The target was a bacterial aminotransferase class I/class II domain-containing protein, possibly shown here as a single domain.

Target sequence: MEFIDLSSQQKLIRDKIETNIKKVLDHGKYIMGPEVKELEEKLADFVGVKYAIGCSSGTDALLMSLMSYDVGYGDYIITTSFTFIATAEVISLLGAKPIFVDIDERTYNIDPDRIEDFLKDPIDPVTNKVIDLDKIKGIIPVDIFGLPTNYDKINEIAKRYNLFVVEDAAQSFGAEYKGKKACSLSDIGCTSFFPAKPLGCYGDGGMVFTDDEDIAADNCL

Starting minibinder sequence: GPSEESSEEAYERLREAVLLLHETARRGENIIEAMELLHEAGDYFIENGFSNKEIRRYVLSVLQ

Backbone model:
Amino acid sequence: MEFIDLSSQQKLIRDKIETNIKKVLDHGKYIMGPEVKELEEKLADFVGVKYAIGCSSGTDALLMSLMSYDVGYGDYIITTSFTFIATAEVISLLGAKPIFVDIDERTYNIDPDRIEDFLKDPIDPVTNKVIDLDKIKGIIPVDIFGLPTNYDKINEIAKRYNLFVVEDAAQSFGAEYKGKKACSLSDIGCTSFFPAKPLGCYGDGGMVFTDDEDIAADNCL
Amino acid sequence: GPSEESSEEAYERLREAVLLLHETARRGENIIEAMELLHEAGDYFIENGFSNKEIRRYVLSVLQ
């Protein structure tokens, strides 16, 4: 996966992230060393949330986030029809089913109206059976092309239906929505540090962002 | 279904579905069939009272 070309602020943050990742690799303490903790603290501060928890990939960040809500067999997770295979894989690995809703054609981000259309008449598209609303657990909006989605509307809908929201900000880290940073826009933010350039010498990395102390504790494993 | 015959067979079926989903996803191929197989492979465990945490621990261990 290649980096999305973002604003000048994104470029500056990317440079700092790459520098800190290199320090972790040089230090030889890849996951739980002191340099990883420093990176977590700096990124939590940058995003404007209380906790940032590093992990091995953006896919693992999504997986850890759903696990913190005990997502499993019998559950349904709403996501966009225009998403990466990894999102659907993560939902399915936990035993849950993805519900794919259409995008807003102007932004390619999930359309909040299509989310609410589904919630008003929730039918399993494979079985054609009515889904009990309490089996629909959350929404994973994906911030496509560096653009955060309409989190005001998504969060409002999620509150009415008692759903969690996990922001997939793999392509939007550093972007802002109405003055707030990506990864701080809902219950959990997830990002990936999969660089397009020679940072591939590290492989992948990911981060989970939240203000919730219990979610942060669950994700520290 | 016929996949409910023993606990050993149920674990093997779940393991195979997990590996199929993961390998198909890594190849960038259509994962819909693999997702359905994985969901079906969980039936034995749900019917026998396994918790989501118990099932996912096994599933994730397959990928380690």
């Amino acid at each position: 996966m290649e980096f999305i070309d973002l604003s000048s602020q994104q470029k500056l943050i990317r440079d700092k992230i790459e520098t800190n990742i290199k320090k972790v690799l040089d230090h030889g303490k890849y996951i739980m060393g002191p340099e990883v903790k420093e990176l977590e603290e700096k990124l939590a501060d940058f995003v404007g949330v209380k906790y940032a928890i590093g992990c091995s990939s953006g896919t693992d960040a999504l997986l850890m986030s759903l696990m913190s809500y005990d997502v499993g067999y019998g559950d349904y997770i709403i996501t966009t029809s225009f998403t990466f295979i990894a999102t659907a894989e993560v939902i399915s690995l936990l035993g849950a089913k993805p519900i794919f809703v259409d995008i807003d054609e102007r932004t390619y981000n999930i359309d909040p109206d299509r989310i609410e259309d589904f919630l008003k008449d929730p039918i399993d598209p494979v079985t054609n059976k009515v889904i009990d609303l309490d089996k629909i657990k959350g929404i994973i909006p994906v911030d496509i092309f560096g653009l955060p989605t309409n989190y005001d509307k998504i969060n409002e809908i999620a509150k009415r239906y008692n759903l969690f929201v996990v922001e997939d900000a793999a392509q939007s880290f550093g972007a802002e929505y109405k003055g707030k940073k990506a990864c701080s826009l809902s219950d959990i933010g997830c990002t990936s540090f999969f660089p397009a350039k020679p940072l591939g010498c590290y492989g992948d990395g990911g981060m989970v962002f939240t203000d919730d102390e219990d979610i942060a504790a669950d994700n520290c494993l | 279904g016929p996949s409910e015959e023993s606990s050993e067979e149920a674990y093997e079926r779940l393991r195979e579905a997990v590996l199929l989903l993961h390998e198909t996803a890594r190849r960038g191929e259509n994962i819909i069939e693999a997702m359905e197989l994985l969901h079906e492979a969980g039936d034995y465990f749900i019917e026998n009272g396994f918790s989501n945490k118990e099932i996912r621990r096994y599933v994730l261990s397959v990928l380690q």

No binding was measured, and all structures and outcomes below are computed predictions.

## Variant 1

The first variant combined L21->K, E29->M, I31->R and E36->Y in the binder. Predicted binding was greatly diminished, and no reliable pose emerged. L21 had packed against target E89, S92 and L93, and I31 against target I85 and A88, whereas E29 and E36 only grazed the target. Placing positive charges at two hydrophobic contacts was a plausible cause, although no mutation was tested alone. The starting design remained the running best.

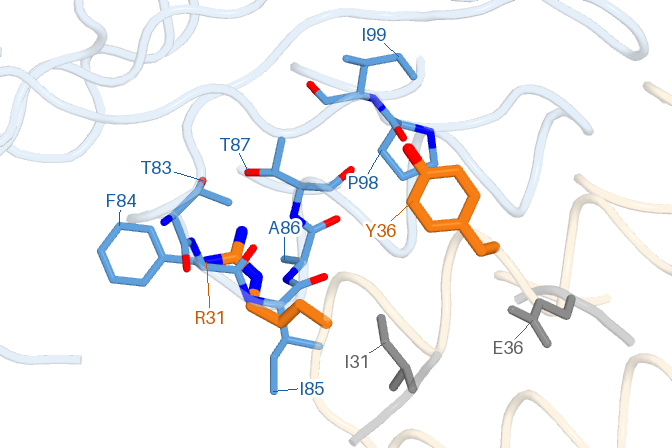
I31->R and E36->Y are laid onto the earlier pose near target I85 and P98, with old side chains gray, new ones orange and target residues blue. Only one of the repeated predictions is pictured each time, with dashes for its possible hydrogen bonds; only those that persist from model to model count as bonds in the text.

## Variant 2

For the variant with E40->A, I55->L, R56->K and L63->V, the predicted strength of binding grew. In the binder's third helix, L55 reached target Y73, which I55 had not steadily touched. K56 kept the salt bridge to target D70 and the packing on L94, gave up M67 and added a hydrogen bond to the V71 backbone. V63 met target L93 more lightly than the leucine had, and position 40 made no steady contact either way.

Elsewhere, binder M35 gained target F100 and binder H39 formed hydrogen bonds to target S92 and the A96 backbone, while binder N52 lost its packing on target G72. The new contacts may explain the gain, but no single mutation could be credited. All four were carried forward in the new running best.

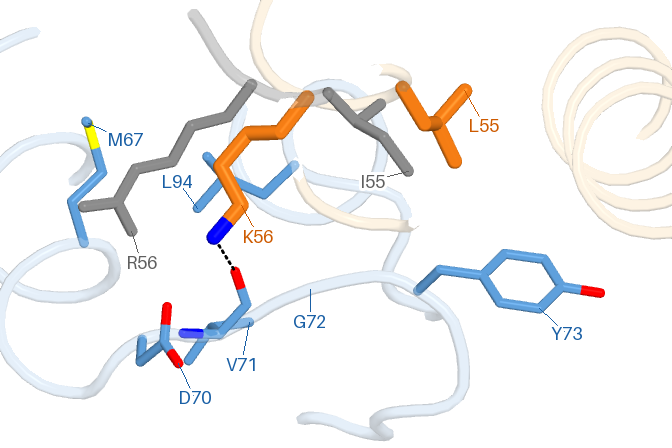
R56->K and I55->L are shown with target M67, D70, V71, Y73 and L94.

## Variant 3

A quick look at V59->S suggested a large loss of predicted binding, with no dependable pose. V59, in the binder's third helix, had packed on target L93. Serine is smaller and polar, so it probably covered that leucine poorly. The valine was kept.

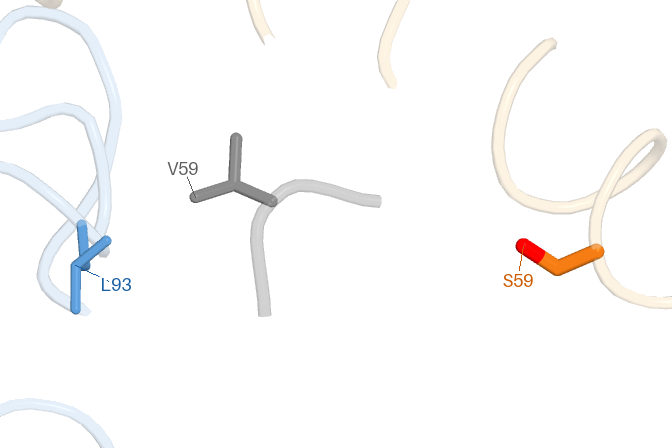
V59->S is overlaid on the earlier pose beside target L93.

## Variant 4

Next came L21->Y, E36->V, N52->K and L55->F. Modelled binding was much weakened, and the binder could not be placed with confidence. L21 had rested on target E89 and L93, L55 had packed on target Y73, and N52 had hydrogen bonded to that tyrosine's backbone. Two aromatic rings may have crowded sites suited to leucine, and lysine may have missed the hydrogen bond. The set was discarded.

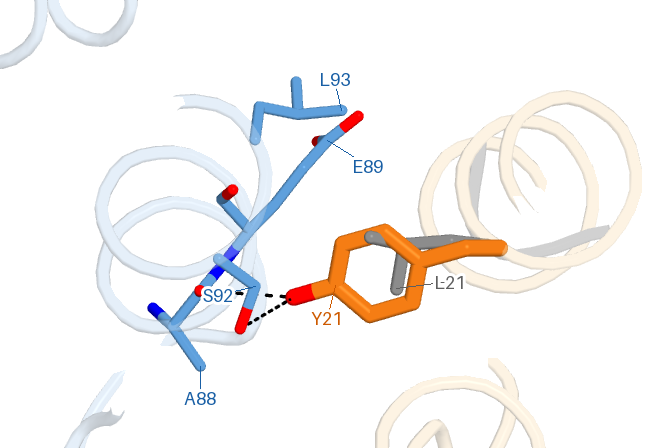
L21->Y is shown near target A88, E89, S92 and L93.

## Variant 5

For the E36->M variant, the expected strength of binding shrank. Both side chains, on the binder's second helix, only brushed target V126, and binder I31 even gained a contact with target E89. The contacts did not explain the decline. E36 stayed.

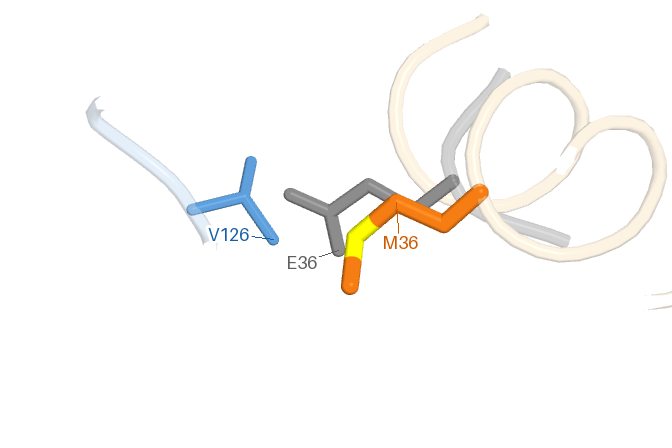
E36->M is shown beside target V126.

## Variant 6

Taken together, L21->F, A25->Q, I46->V and K56->E seemed to hurt predicted binding badly, leaving no trustworthy pose. The charge reversal was an obvious suspect, since K56 had paired with target D70, which would repel a glutamate. However, the variant also enlarged two binder residues lying against target E89 and shortened I46, which packed on target Y73. None of the mutations was kept.

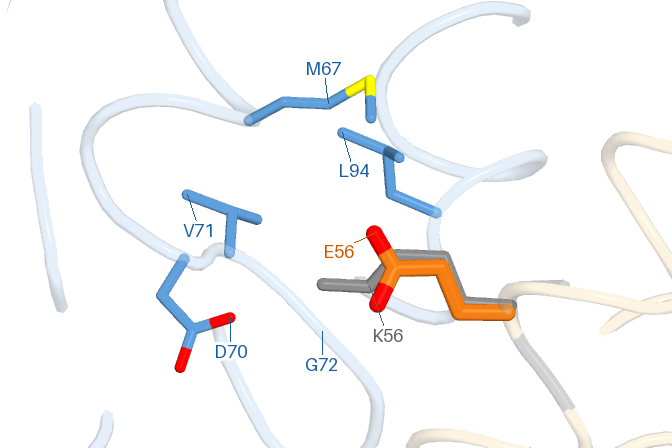
K56->E is laid onto the earlier pose near target M67, D70, V71 and L94.

## Variant 7

Here I31->L, I32->V, G42->I and D43->N were examined, all in the binder's second helix. Computed binding was sharply reduced, and no pose was convincing. I31 had packed on target I85 and A88, while I32 had no steady partner. G42 had lain just within reach of target Y73, to which D43 hydrogen bonded. Three mutations were conservative, which made the added bulk at 42 a reasonable but unproven suspect. The running best was unchanged.

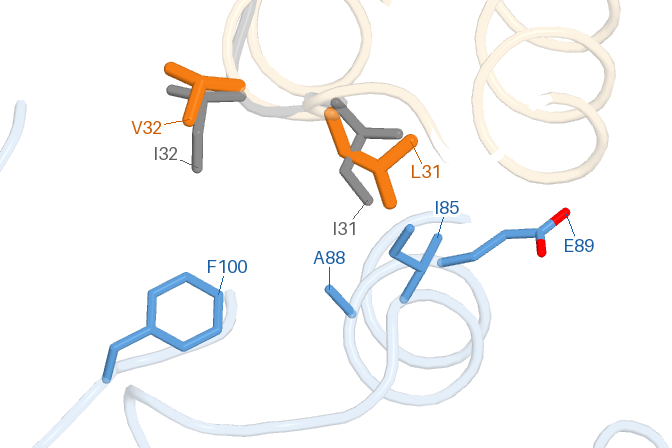
I31->L and I32->V are shown with target I85, A88, E89 and F100.

## Variant 8

With G42->L alone, the predicted strength of binding fell steeply. The leucine packed on target Y73 and G95, where the glycine had only skimmed Y73. More contact therefore did not mean a better design. Glycine probably let the second helix lie close to the target, and a large side chain may have disturbed that fit. G42 was retained.

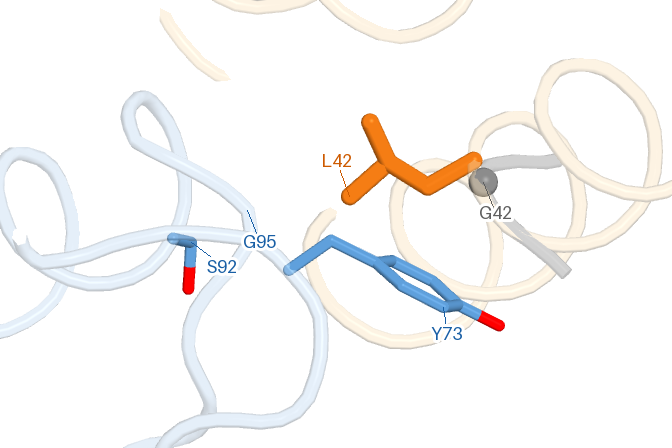
G42->L is shown among target Y73, S92 and G95.

## Variant 9

The combination of G28->Y, I31->E, N52->W and L60->W appeared very harmful to modelled binding and gave no reliable pose. Glutamate put a charge where I31 had met the nonpolar target residues I85 and A88. Large rings replaced a loop glycine near target I85, the asparagine bonded to the target Y73 backbone, and the leucine packed on target L63, M67 and L94. Any of these could have spoiled the fit, and all were dropped.

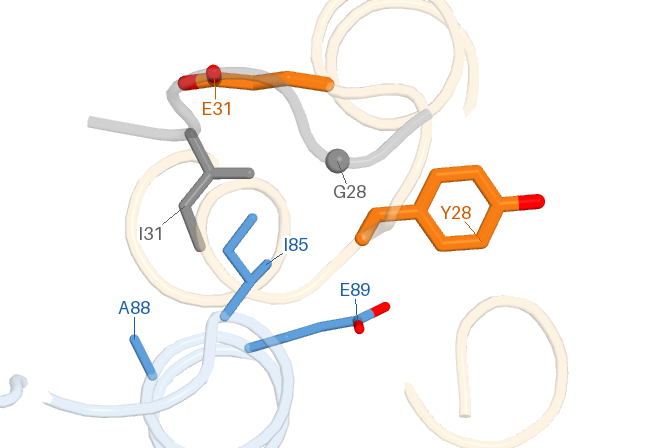
I31->E and G28->Y are overlaid on the earlier pose near target I85, A88 and E89.

## Variant 10

This variant tested F50->G. Predicted binding was essentially unaffected. Position 50 lay in a binder loop and made no steady target contact with either residue, which probably explained why losing a whole ring mattered so little. The running best kept F50.

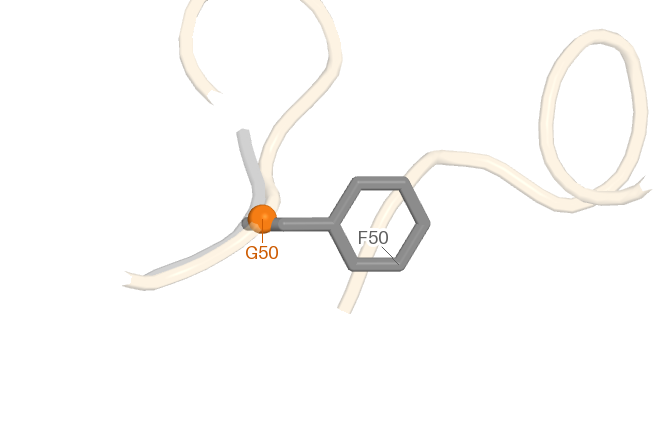
F50->G is shown with no target residue close enough to be drawn.

## Variant 11

For the L38->F variant, the computed strength of binding dropped sharply, and the pose became uncertain. L38, in the middle of the binder's second helix, had packed on target S92 and L93. Phenylalanine is also hydrophobic, so the likely problem was the size and shape of its rigid ring. The leucine stayed.

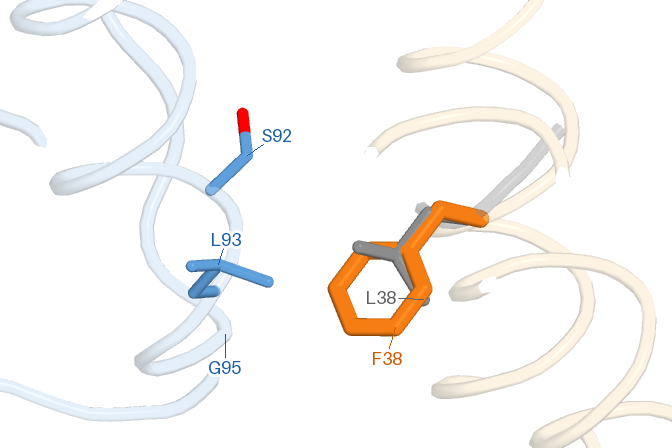
L38->F is shown with target S92, L93 and G95.

## Variant 12

A check of V18->A indicated that it helped predicted binding. V18, in the binder's first helix, had made only glancing contact with target L93, and alanine made no steady contact at all. The contacts thus offered no explanation. Alanine favors helices more than valine does and may have let the binder settle better. This variant became the running best.

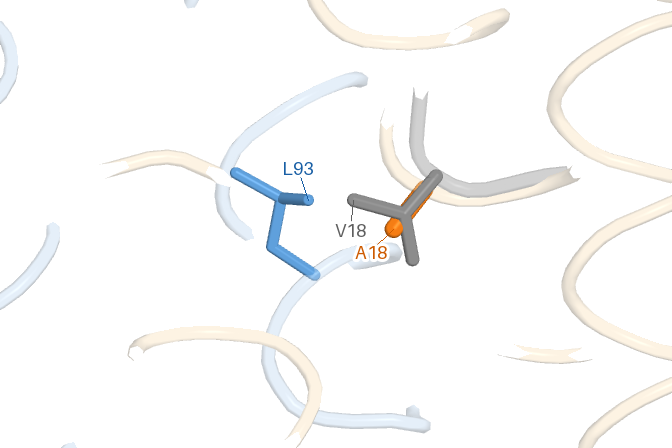
V18->A is shown near target L93.

## Variant 13

Here A25->F, I31->F, H39->Y and N52->M were made together. Expected binding was greatly diminished, with no credible pose. H39 had hydrogen bonded to target S92 and the A96 backbone, and N52 to the target Y73 backbone. Tyrosine places its polar group farther out than histidine does, and methionine is a poor hydrogen bonding partner. Both phenylalanines also added bulk near target E89. The causes could not be separated, and the set was rejected.

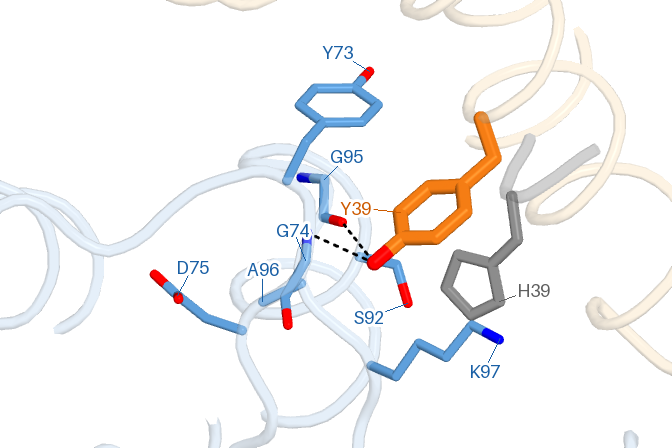
H39->Y is shown with target Y73, S92, A96 and K97.

## Variant 14

For the variant carrying L21->H, H22->I, K56->M and V63->R, the modelled strength of binding plunged, and no pose held up. The new side chains could make neither the hydrogen bond from H22 to target E89 nor the salt bridge from K56 to target D70. Meanwhile, polar residues replaced L21 and V63, both of which had packed on target L93. These mismatches may have acted together, and nothing was carried forward.

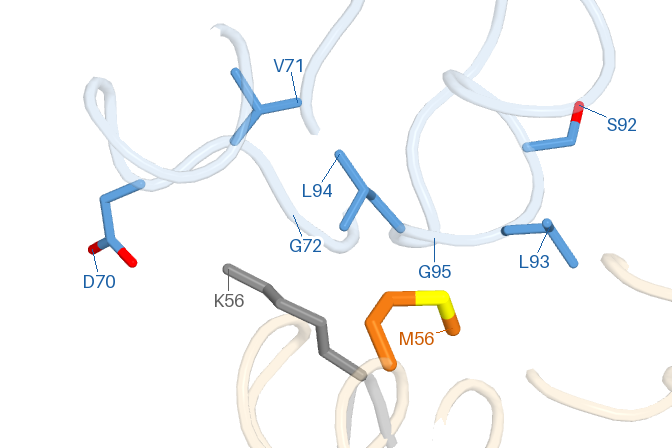
K56->M is laid onto the earlier pose near target D70, V71 and L94.

## Variant 15

On its own, I32->Y seemed neutral for predicted binding. The isoleucine, in the binder's second helix, had no steady target contact, and tyrosine only just reached target V126. This peripheral position apparently had room for a ring but little to gain from one. I32 remained.

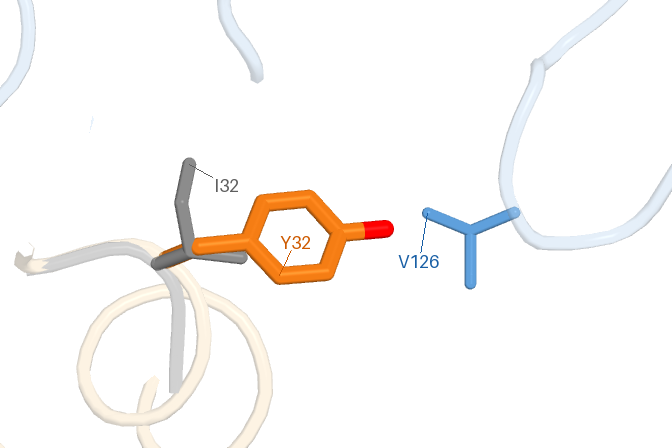
I32->Y is shown beside target V126.

## Variant 16

The next variant joined L38->I, G42->A, I46->V and V59->F. Computed binding was severely weakened, and the binder found no dependable placement. L38 and V59 had both packed on target L93, while G42 and I46 lay by target Y73. Every replacement was nonpolar, which suggested that shape mattered here as well as hydrophobicity. The running best stood.

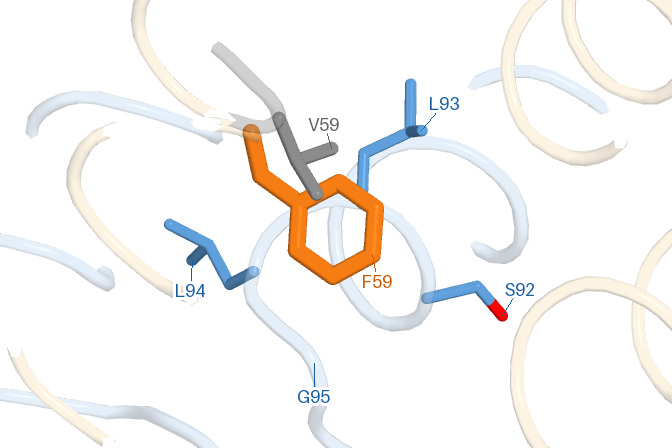
V59->F is shown with target S92, L93, L94 and G95.

## Variant 17

With G28->F, I31->Y, G42->V and V59->I, the predicted strength of binding shrank drastically, and no reliable pose remained. Each mutation enlarged a binder side chain: 28 and 31 near target I85, 42 near target Y73, and 59 against target L93. Crowding was a plausible explanation, consistent with G42->L, although its site could not be pinned down. None was adopted.

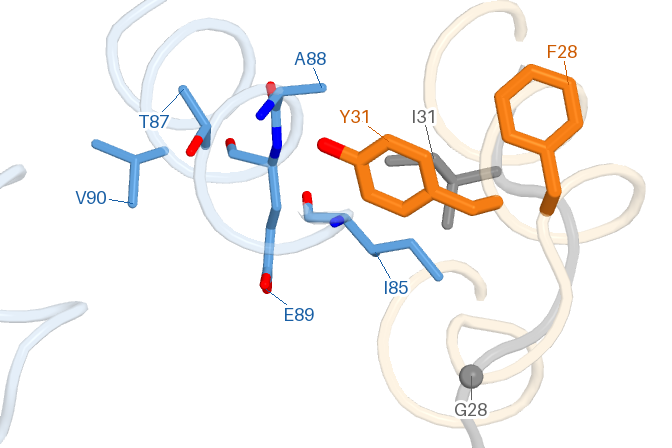
I31->Y and G28->F are overlaid on the earlier pose near target I85, A88 and E89.

## Variant 18

A pass over L21->Y, I46->V, K56->M and V63->I pointed to a large loss of modelled binding, without a convincing pose. Methionine lacked the charge with which K56 had paired with target D70. The other mutations reshaped the packing on target L93 and Y73, so the lost salt bridge could not take all the blame. The running best was kept.

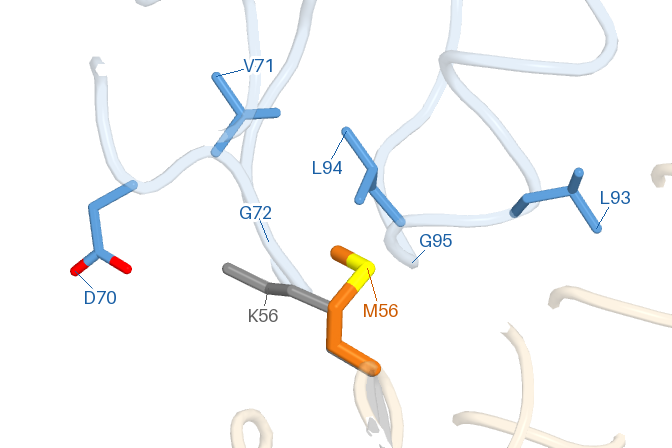
K56->M is laid onto the earlier pose beside target D70, V71, L93 and L94.

## The resulting design

The best design overall was variant 12, which carried V18->A, E40->A, I55->L, R56->K and L63->V. Its predicted binding was far better than that of the start, and its interface was modelled with confidence.

Final sequence: GPSEESSEEAYERLREAALLLHETARRGENIIEAMELLHAAGDYFIENGFSNKELKRYVLSVVQ

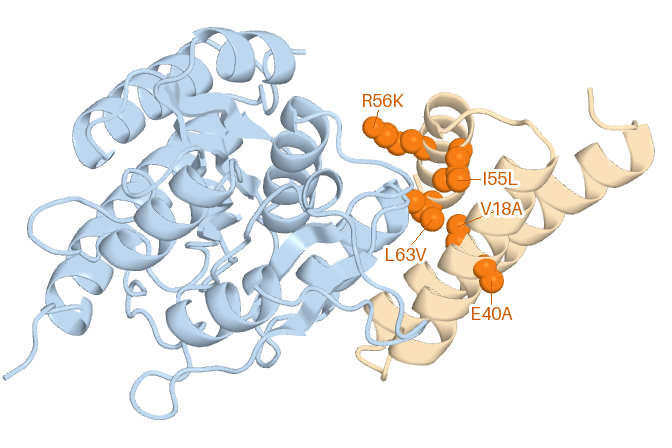
The whole final complex is shown with the target pale blue, the binder pale orange and the side chains that differ from the start as orange spheres.

## What the predictions favored

The predictions favored aliphatic side chains of closely matched size around target L93, supplied by binder L21, L38, V59 and V63. Single mutations gave the clearest evidence, disfavoring a ring at 38 and a small polar residue at 59. Binder I31, M35 and L60 extended the nonpolar packing toward target I85, F100 and M67, respectively. Target Y73 was met by binder I46 and L55, with hydrogen bonds from D43 and N52 and a glycine close by at 42.

The best model also had a positive charge at binder position 56 facing target D70. Binder H22 hydrogen bonded to target E89, and binder H39 to target S92 and the A96 backbone. These polar roles were less certain, because they were only ever changed alongside other positions.

Alanine was preferred to valine at binder position 18 and glutamate to methionine at 36, while the mutations at 32 and 50 made little difference. The predictions argued for avoiding bulk at 42, charges on the hydrophobic contacts and aromatic rings in place of well-fitted aliphatic side chains.